The target was a carbonic anhydrase from the Parcubacteria group.

Target sequence: MDHNCSTLVLCCMDWRLSPPQANLDEVLLKNNIVEPSGFDRVIIGGGVKSLASAEKETDIAFVIRQLDIGDTLHHVKKMVLINHSDCGAYGGSASFKSVDAEHQFHFEELNKAAKLIRTKYPNIEVQSYVAHLELKDQKWSVYLINKLG

Starting minibinder: MTAEVDLERKPGESNREFLRRLKARLRELFKENPDVEALNITITGKDGSEWLAVMTVEEDDEEGEGFIEKLTHVIKMLNRLGIDIESIVVQDN

The two are predicted to dock like this:
Amino acid sequence: MDHNCSTLVLCCMDWRLSPPQANLDEVLLKNNIVEPSGFDRVIIGGGVKSLASAEKETDIAFVIRQLDIGDTLHHVKKMVLINHSDCGAYGGSASFKSVDAEHQFHFEELNKAAKLIRTKYPNIEVQSYVAHLELKDQKWSVYLINKLG
Amino acid sequence: MTAEVDLERKPGESNREFLRRLKARLRELFKENPDVEALNITITGKDGSEWLAVMTVEEDDEEGEGFIEKLTHVIKMLNRLGIDIESIVVQDN
């Protein structure tokens, strides 16, 4: 039985990211960020928070054990890290002075997590995105944004 | 690959004028490509920064107006971060 897949996605558990609200998976699939054949999901409240700014060392170790499964058992070649706007684990959008400050903070969190992952898995490509949640006509939608350079 | 907008800031053009031209070009893109489902947006700042936005086009999005609204929000967010935009490339995958 082949357990391989190419991509692992680490993101938050937030209910707004999946149907019937937004559809993060569809954004990932239609934009070829993940493969139509399937991808690993590591879904943790706060997204990369437990790697970037963990309260306890054991939280980091737990998340790393999950990533190790993708690396050693599924042989993933890419890890996609996603934090989202208005994340409750970070206190929601209200805890930031502005939308711009919130996005900047998440970019910095993603950068910290990506550096840790690149150090531990030097042969794995790392992509990072902020998933911005938007409410329109009582339904949530999502788009992704990242700084490339 | 059938859909593309590649727009560069003109000398002296304000953010408002650039956005107006971008919206006009996007409306043409959606008119010519009514079946497009997903677009990548690469934004280059005058400071040399590069940004990627990844969006889908909703099935009920009439003439791409929802997509244009989302992209407008991204551009305004970048402007508030102090990014003065040099160019934007919008293309399907």

All structures and binding outcomes here were predicted by computation, not measured.

Round 1 tried V54Y/K70A on the starting design, the initial parent, and predicted affinity decreased. In the binder's third strand, Y54 reached target Y129 and kept the backbone hydrogen bond to target L144, but no longer packed against that leucine. In the binder's second helix, A70 only grazed target Y143, where the long lysine side chain had rested. Either loss of packing could have contributed, and the parent was retained.

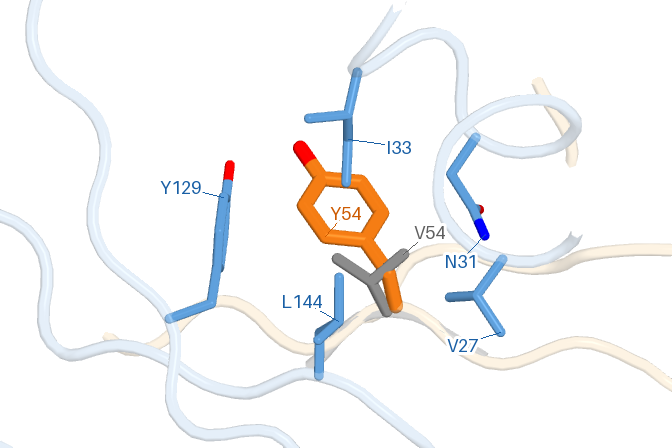
V54Y beside target N31, I33, Y129 and L144, with the old side chain gray, the new one orange and target residues blue. The close-ups each come from a single predicted structure, whose polar contacts are dashed; some don't hold up in repeat predictions, and the text doesn't count them.

In round 2, V54A/T56S/L81R/E86K weakened the modelled interaction. Both third-strand side chains shrank, with A54 losing target I33 and S56 losing target K30. R81 formed a salt bridge to target D100, though binder R80 stopped packing there, and position 86 made no lasting contact either way. Thinner packing along the strand may have outweighed the new charge pair.

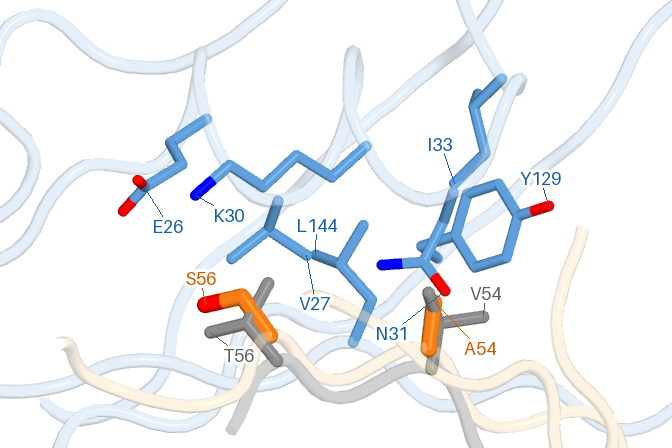
V54A and T56S with target V27, K30, N31, I33 and L144.

Round 3 tested A38Y/T56S, and predicted affinity fell sharply. In the binder's second strand, Y38 spread across target E26, V27, K30 and N31, where alanine had met only K30. Meanwhile S56 lost steady contact, binder E37 stopped packing on target K30, and binder V54 lost its packing with target I33 and L144. The bulky ring may have crowded its neighbours off the target helix.

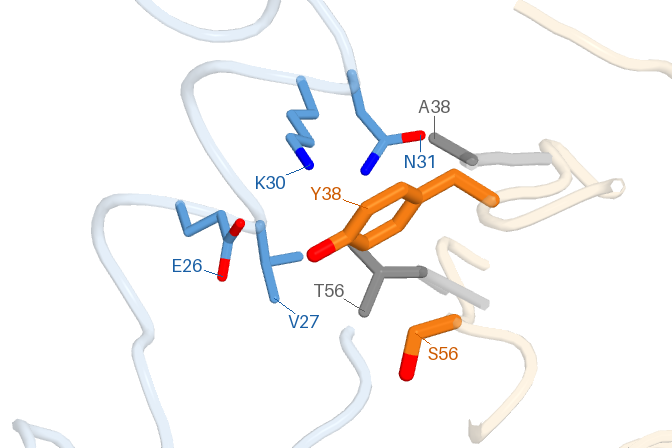
A38Y and T56S next to target E26, V27, K30 and N31.

With M55L/L81K in round 4, the modelled interaction got weaker. L55 still lay against target Y143, and K81 touched target D100 without forming a salt bridge. The losses appeared elsewhere, as binder V54, K70 and R80 came off target I33, Y143 and D100, respectively. Contacts at the substituted sites did not explain the result.

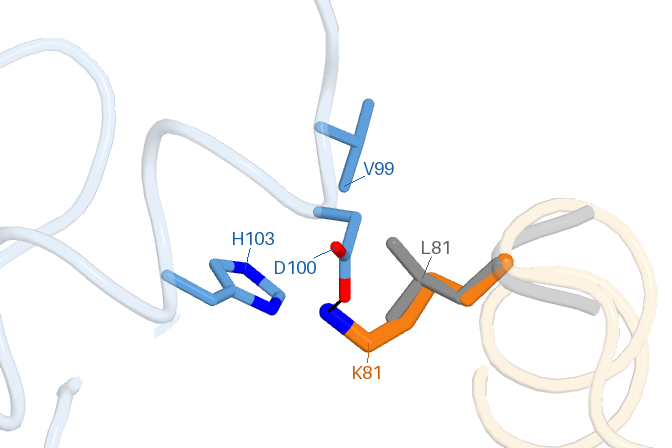
L81K near target V99, D100 and H103, with the old binder overlaid on the new pose.

Round 5 introduced E37Q/A38D and brought a large decrease in predicted affinity. Binder loop residue E37 had formed a salt bridge with target K30, which the neutral glutamine hardly reached. D38 packed against that lysine but did not take over the bridge, suggesting that a negative charge here needed the right reach and placement.

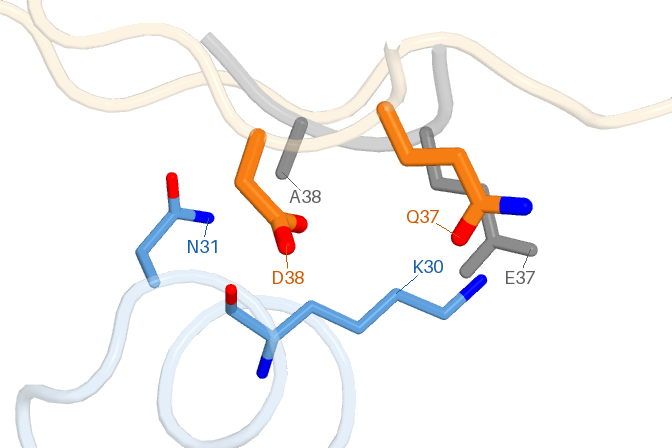
E37Q and A38D with target K30 and N31.

Round 6 combined L39F/V54Y/T56N/M77F, and the modelled interaction got stronger. N56 kept threonine's packing on target V27 and K30 while adding hydrogen bonds to target N31 and the E26 backbone, a role that suits an amide. Y54 reached target Y129, this time without giving up packing on L144. In the second helix, F77 covered target D100 as well as H103, whereas F39 stayed marginal to the interface.

Binder W51 and A53 also settled onto target I145, although binder K70 and R80 lost their packing. The hydrogen bonds and broader aromatic surfaces plausibly helped, but no substitution could be credited alone. This design became the parent.

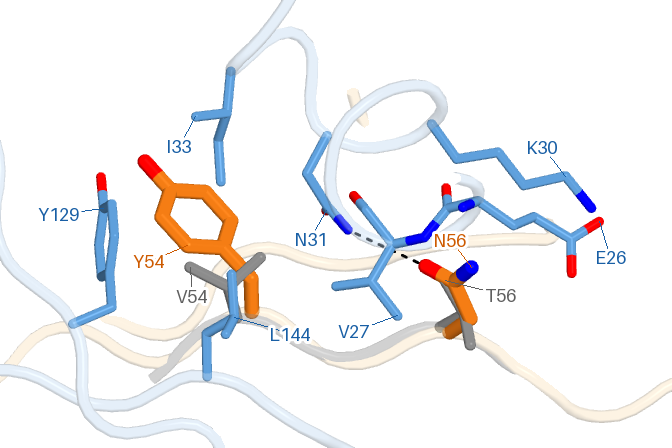
V54Y and T56N among target E26, K30, N31, I33, Y129 and L144.

Round 7 made S49Y/Y54K/E58L/N93L, and predicted affinity dropped steeply. The complex could not be modelled reliably, so there were no new contacts to interpret. Binder Y54 had rested on a largely hydrophobic patch formed by target I33, Y129 and L144. A charged lysine there was a reasonable suspect, though the other substitutions could not be excluded.

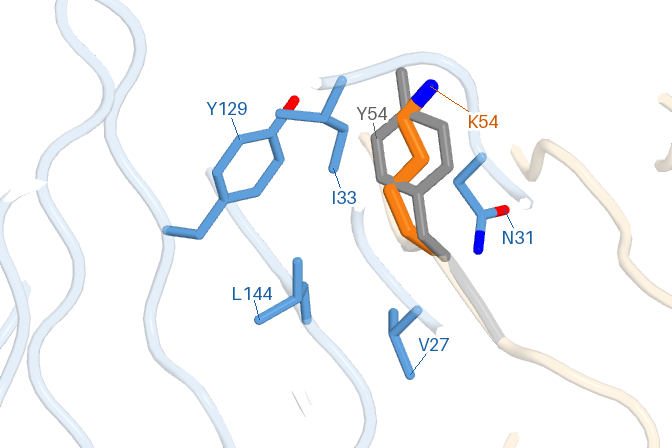
Y54K with target N31, I33, Y129 and L144.

Under N40K/L52E in round 8, predicted affinity increased. E52 kept the third strand's backbone hydrogen bond to target N146 and its packing on L148, and also reached target Y129. Glutamate can pack through its methylene groups while leaving its charge exposed, which may have suited this site. K40, like the asparagine before it, only brushed target N31. Along the binder's helix, K70 and R80 regained target Y143 and D100, and F77 picked up target I145. Both substitutions were carried into the new parent, with their separate contributions unresolved.

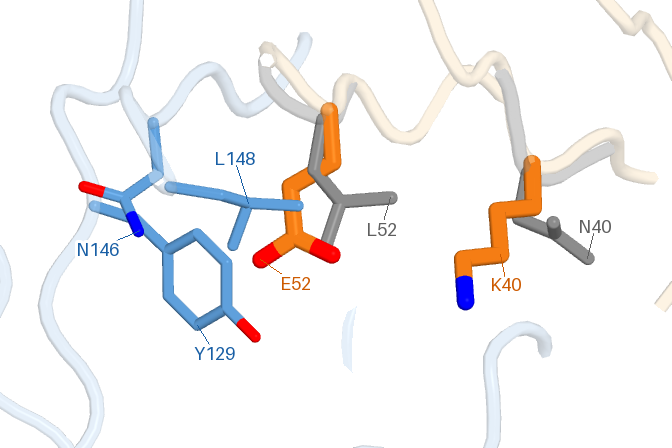
L52E and N40K, shown with target Y129, N146 and L148.

Round 9 applied E52M/N56L/H73A/V74I, and the modelled interaction became much weaker. Leucine at 56 could not make asparagine's hydrogen bonds to target E26 and N31, and A73 lost histidine's hydrogen bond to target E134. M52 no longer reached target Y129, while I74 stayed on target Y143. Stripping polar groups that had partners across the interface was a likely cost.

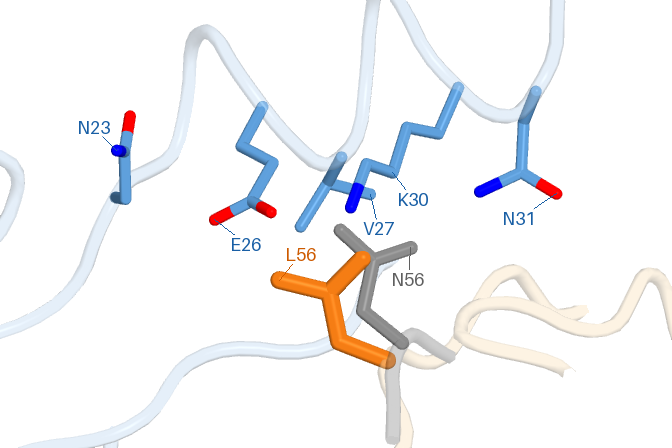
N56L beside target E26, V27, K30 and N31.

In round 10, E50N/R80M/L81F/N93V lowered predicted affinity substantially. N50 preserved the backbone hydrogen bonds to target L148 and G149, and V93 gained packing on target N31. Neutral M80, however, could not keep arginine's salt bridge to target D100, and F81 lost target Q104. The contacts pointed toward this stretch of the binder's helix as the likelier cause.

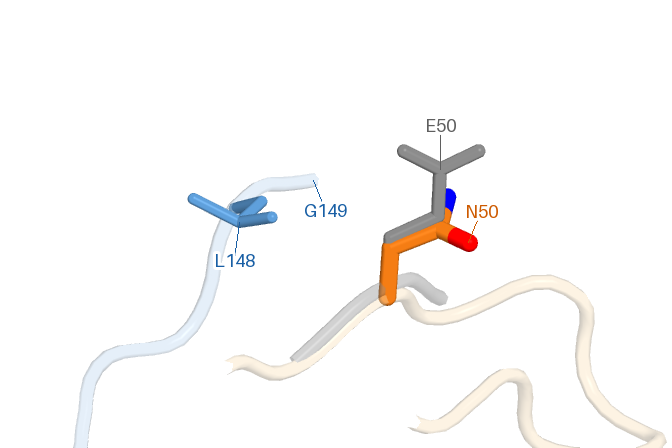
E50N alongside target L148 and G149.

Round 11 tried F39H/W51S/A53W/F77H, which greatly weakened the modelled interaction. Binder W51 had spanned target F107, I145 and K147, a surface far too broad for serine. H77 gave up phenylalanine's packing on target D100, H103 and I145, and H39 remained peripheral. W53 added contact with target Y143, but binder N56 and H73 lost hydrogen bonds to target E26 and E134. A tryptophan farther along the strand apparently could not make up for these losses.

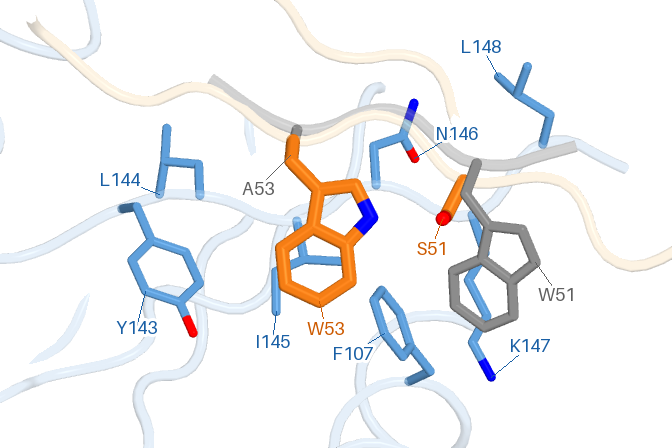
W51S and A53W with target F107, Y143, I145 and K147.

The substitutions in round 12 were E52L/Y54H/K70A/F77Y, and predicted affinity decreased. The binder's strand slipped in register: L52 paired with the backbone of target L144 instead of N146, and H54 moved onto target E26, V27 and K30. Y77 shifted to target H132, E134 and Y143, hydrogen bonding to H132, while A70 lost contact. The result probably reflected this whole rearrangement, making individual side chains hard to judge.

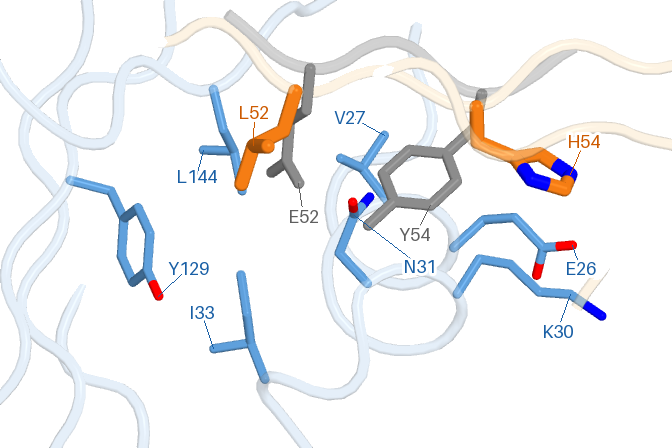
Y54H and E52L near target K30, N31, Y129 and L144, with the old binder overlaid on the new pose.

Round 13 tested A38F/F39M/Y54G/F77Y, and the modelled interaction weakened markedly. G54 held the backbone hydrogen bond to target L144 but lost all of tyrosine's packing, suggesting that strand pairing alone was insufficient. Y77 kept phenylalanine's partners, and M39 had no stable contact. F38 reached target N31 while binder E37 lost its packing on target K30, as in round 3, so bulk at 38 may also have hurt.

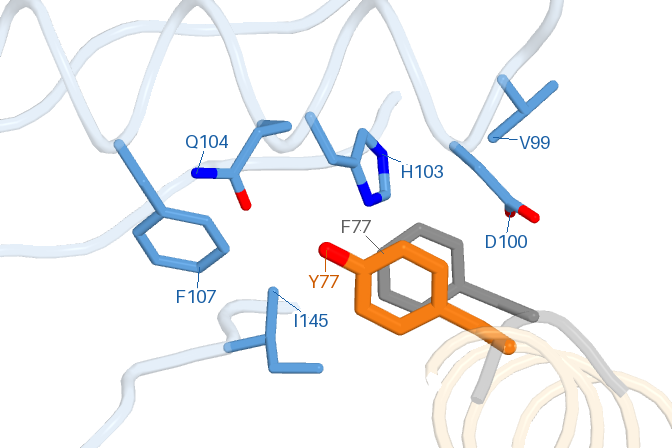
F77Y among target D100, H103, F107 and I145.

For E52L/K70A in round 14, predicted affinity went down. Restoring leucine at 52 preserved contacts with target N146 and L148 but gave up Y129, and A70 came away from target Y143. Binder Y54 and R80 also lost packing on target L144 and D100. Much of what had appeared in round 8 was thus undone, which could account for the decrease.

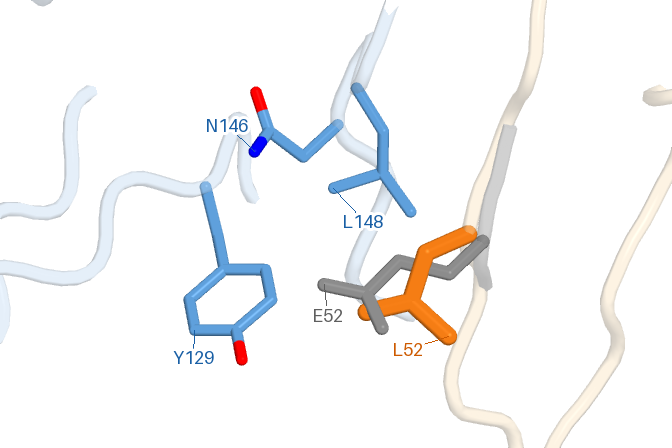
E52L with target Y129, N146 and L148.

Round 15 tried E52L/H73R, and predicted affinity was essentially unchanged. L52 again lacked the contact with target Y129, while R73 replaced histidine's hydrogen bond to target E134 with a salt bridge. Set against round 14, this suggested that K70A had been costly, that R73 offset a penalty from L52, or both. The parent stayed in place.

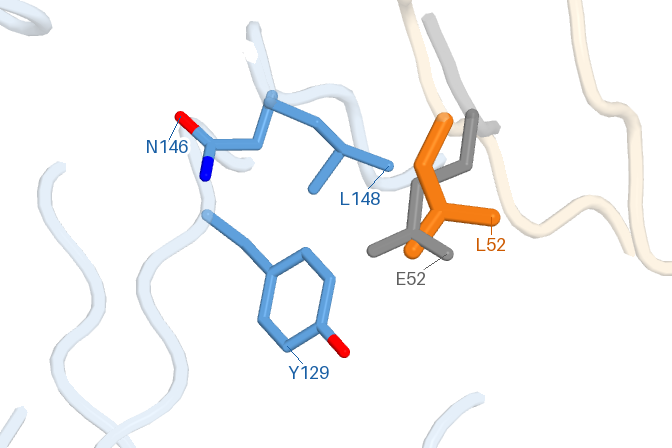
E52L beside target Y129, N146 and L148.

In round 16, E52K/R80L made the modelled interaction far weaker. K52 retained the backbone pairing but lost target Y129, and binder E50 lost its backbone hydrogen bond to target G149. L80 scarcely reached target D100 and had no charge to pair with it. This echoed round 10 and supported a role for the arginine, although the charge reversal at 52 could also have mattered.

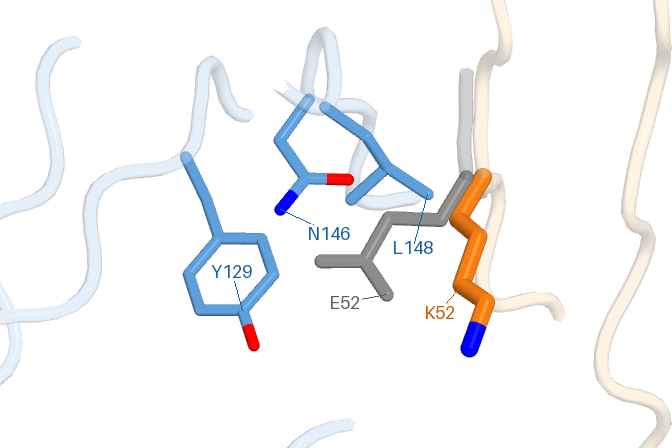
E52K near target Y129, N146 and L148.

Round 17 introduced L81N/N93Y, and predicted affinity decreased sharply. N81 stayed against target D100 but lost Q104, and binder F77 came off target I145. At the binder's C terminus, Y93 packed on target N32, which asparagine had only skimmed. A polar residue at 81 may have loosened the helix's packing, though these modest changes did not fully explain so large a drop.

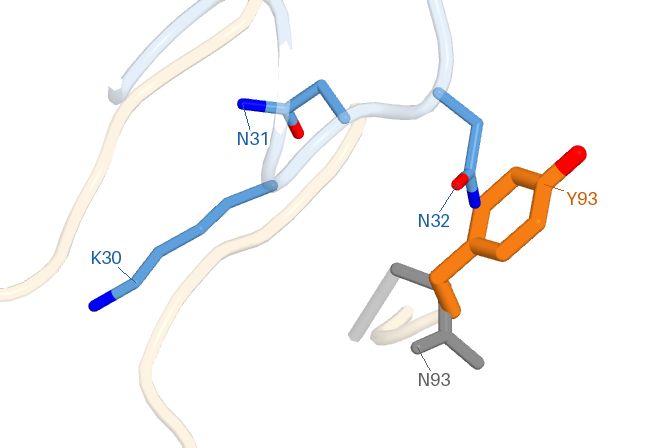
N93Y with target K30, N31 and N32.

The best design overall was the parent from round 8, carrying L39F/N40K/L52E/V54Y/T56N/M77F relative to the start.

Final sequence: MTAEVDLERKPGESNREFLRRLKARLRELFKENPDVEAFKITITGKDGSEWEAYMNVEEDDEEGEGFIEKLTHVIKFLNRLGIDIESIVVQDN

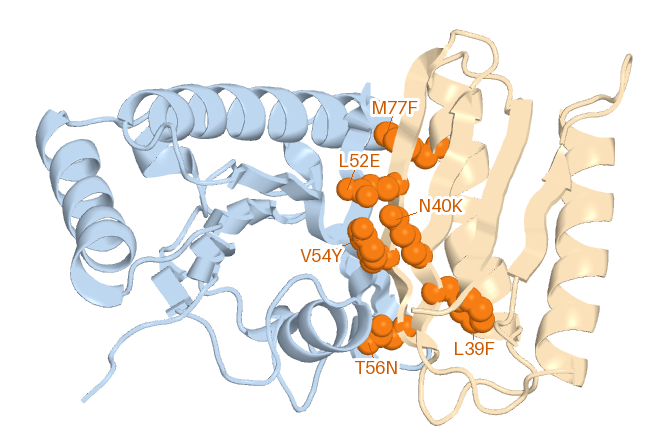
The final complex, with the target pale blue, the binder pale orange and side chains that differ from the start as orange spheres.

The predictions favored a binder strand whose positions 50, 52 and 54 paired with the backbone of the target's C-terminal strand, from L144 to G149. Around that pairing they favored broad aromatic side chains: binder W51 on target F107, I145 and K147, binder Y54 on target N31, I33, Y129 and L144, and binder F77 on target D100, H103 and I145. Binder M55, K70 and V74 covered target Y143, and binder L81 supplied aliphatic packing against target D100 and Q104. Glutamate at 52 reached target Y129, though leucine did about as well when accompanied by binder R73.

The favored designs also gave polar groups matching partners, with an acid at binder 37 for target K30, an amide at 56 for target E26 and N31, histidine or arginine at 73 for target E134, and arginine at 80 for target D100. Binder E69 paired with target K136 but was never varied.

The predictions disfavored designs with bulky rings at binder 38, small residues at 51, 54 or 70, lysine at 54, replacements for L81, or loss of the polar partners at 37, 56, 73 and 80. Because every round changed several residues, these preferences remained inferences from combinations.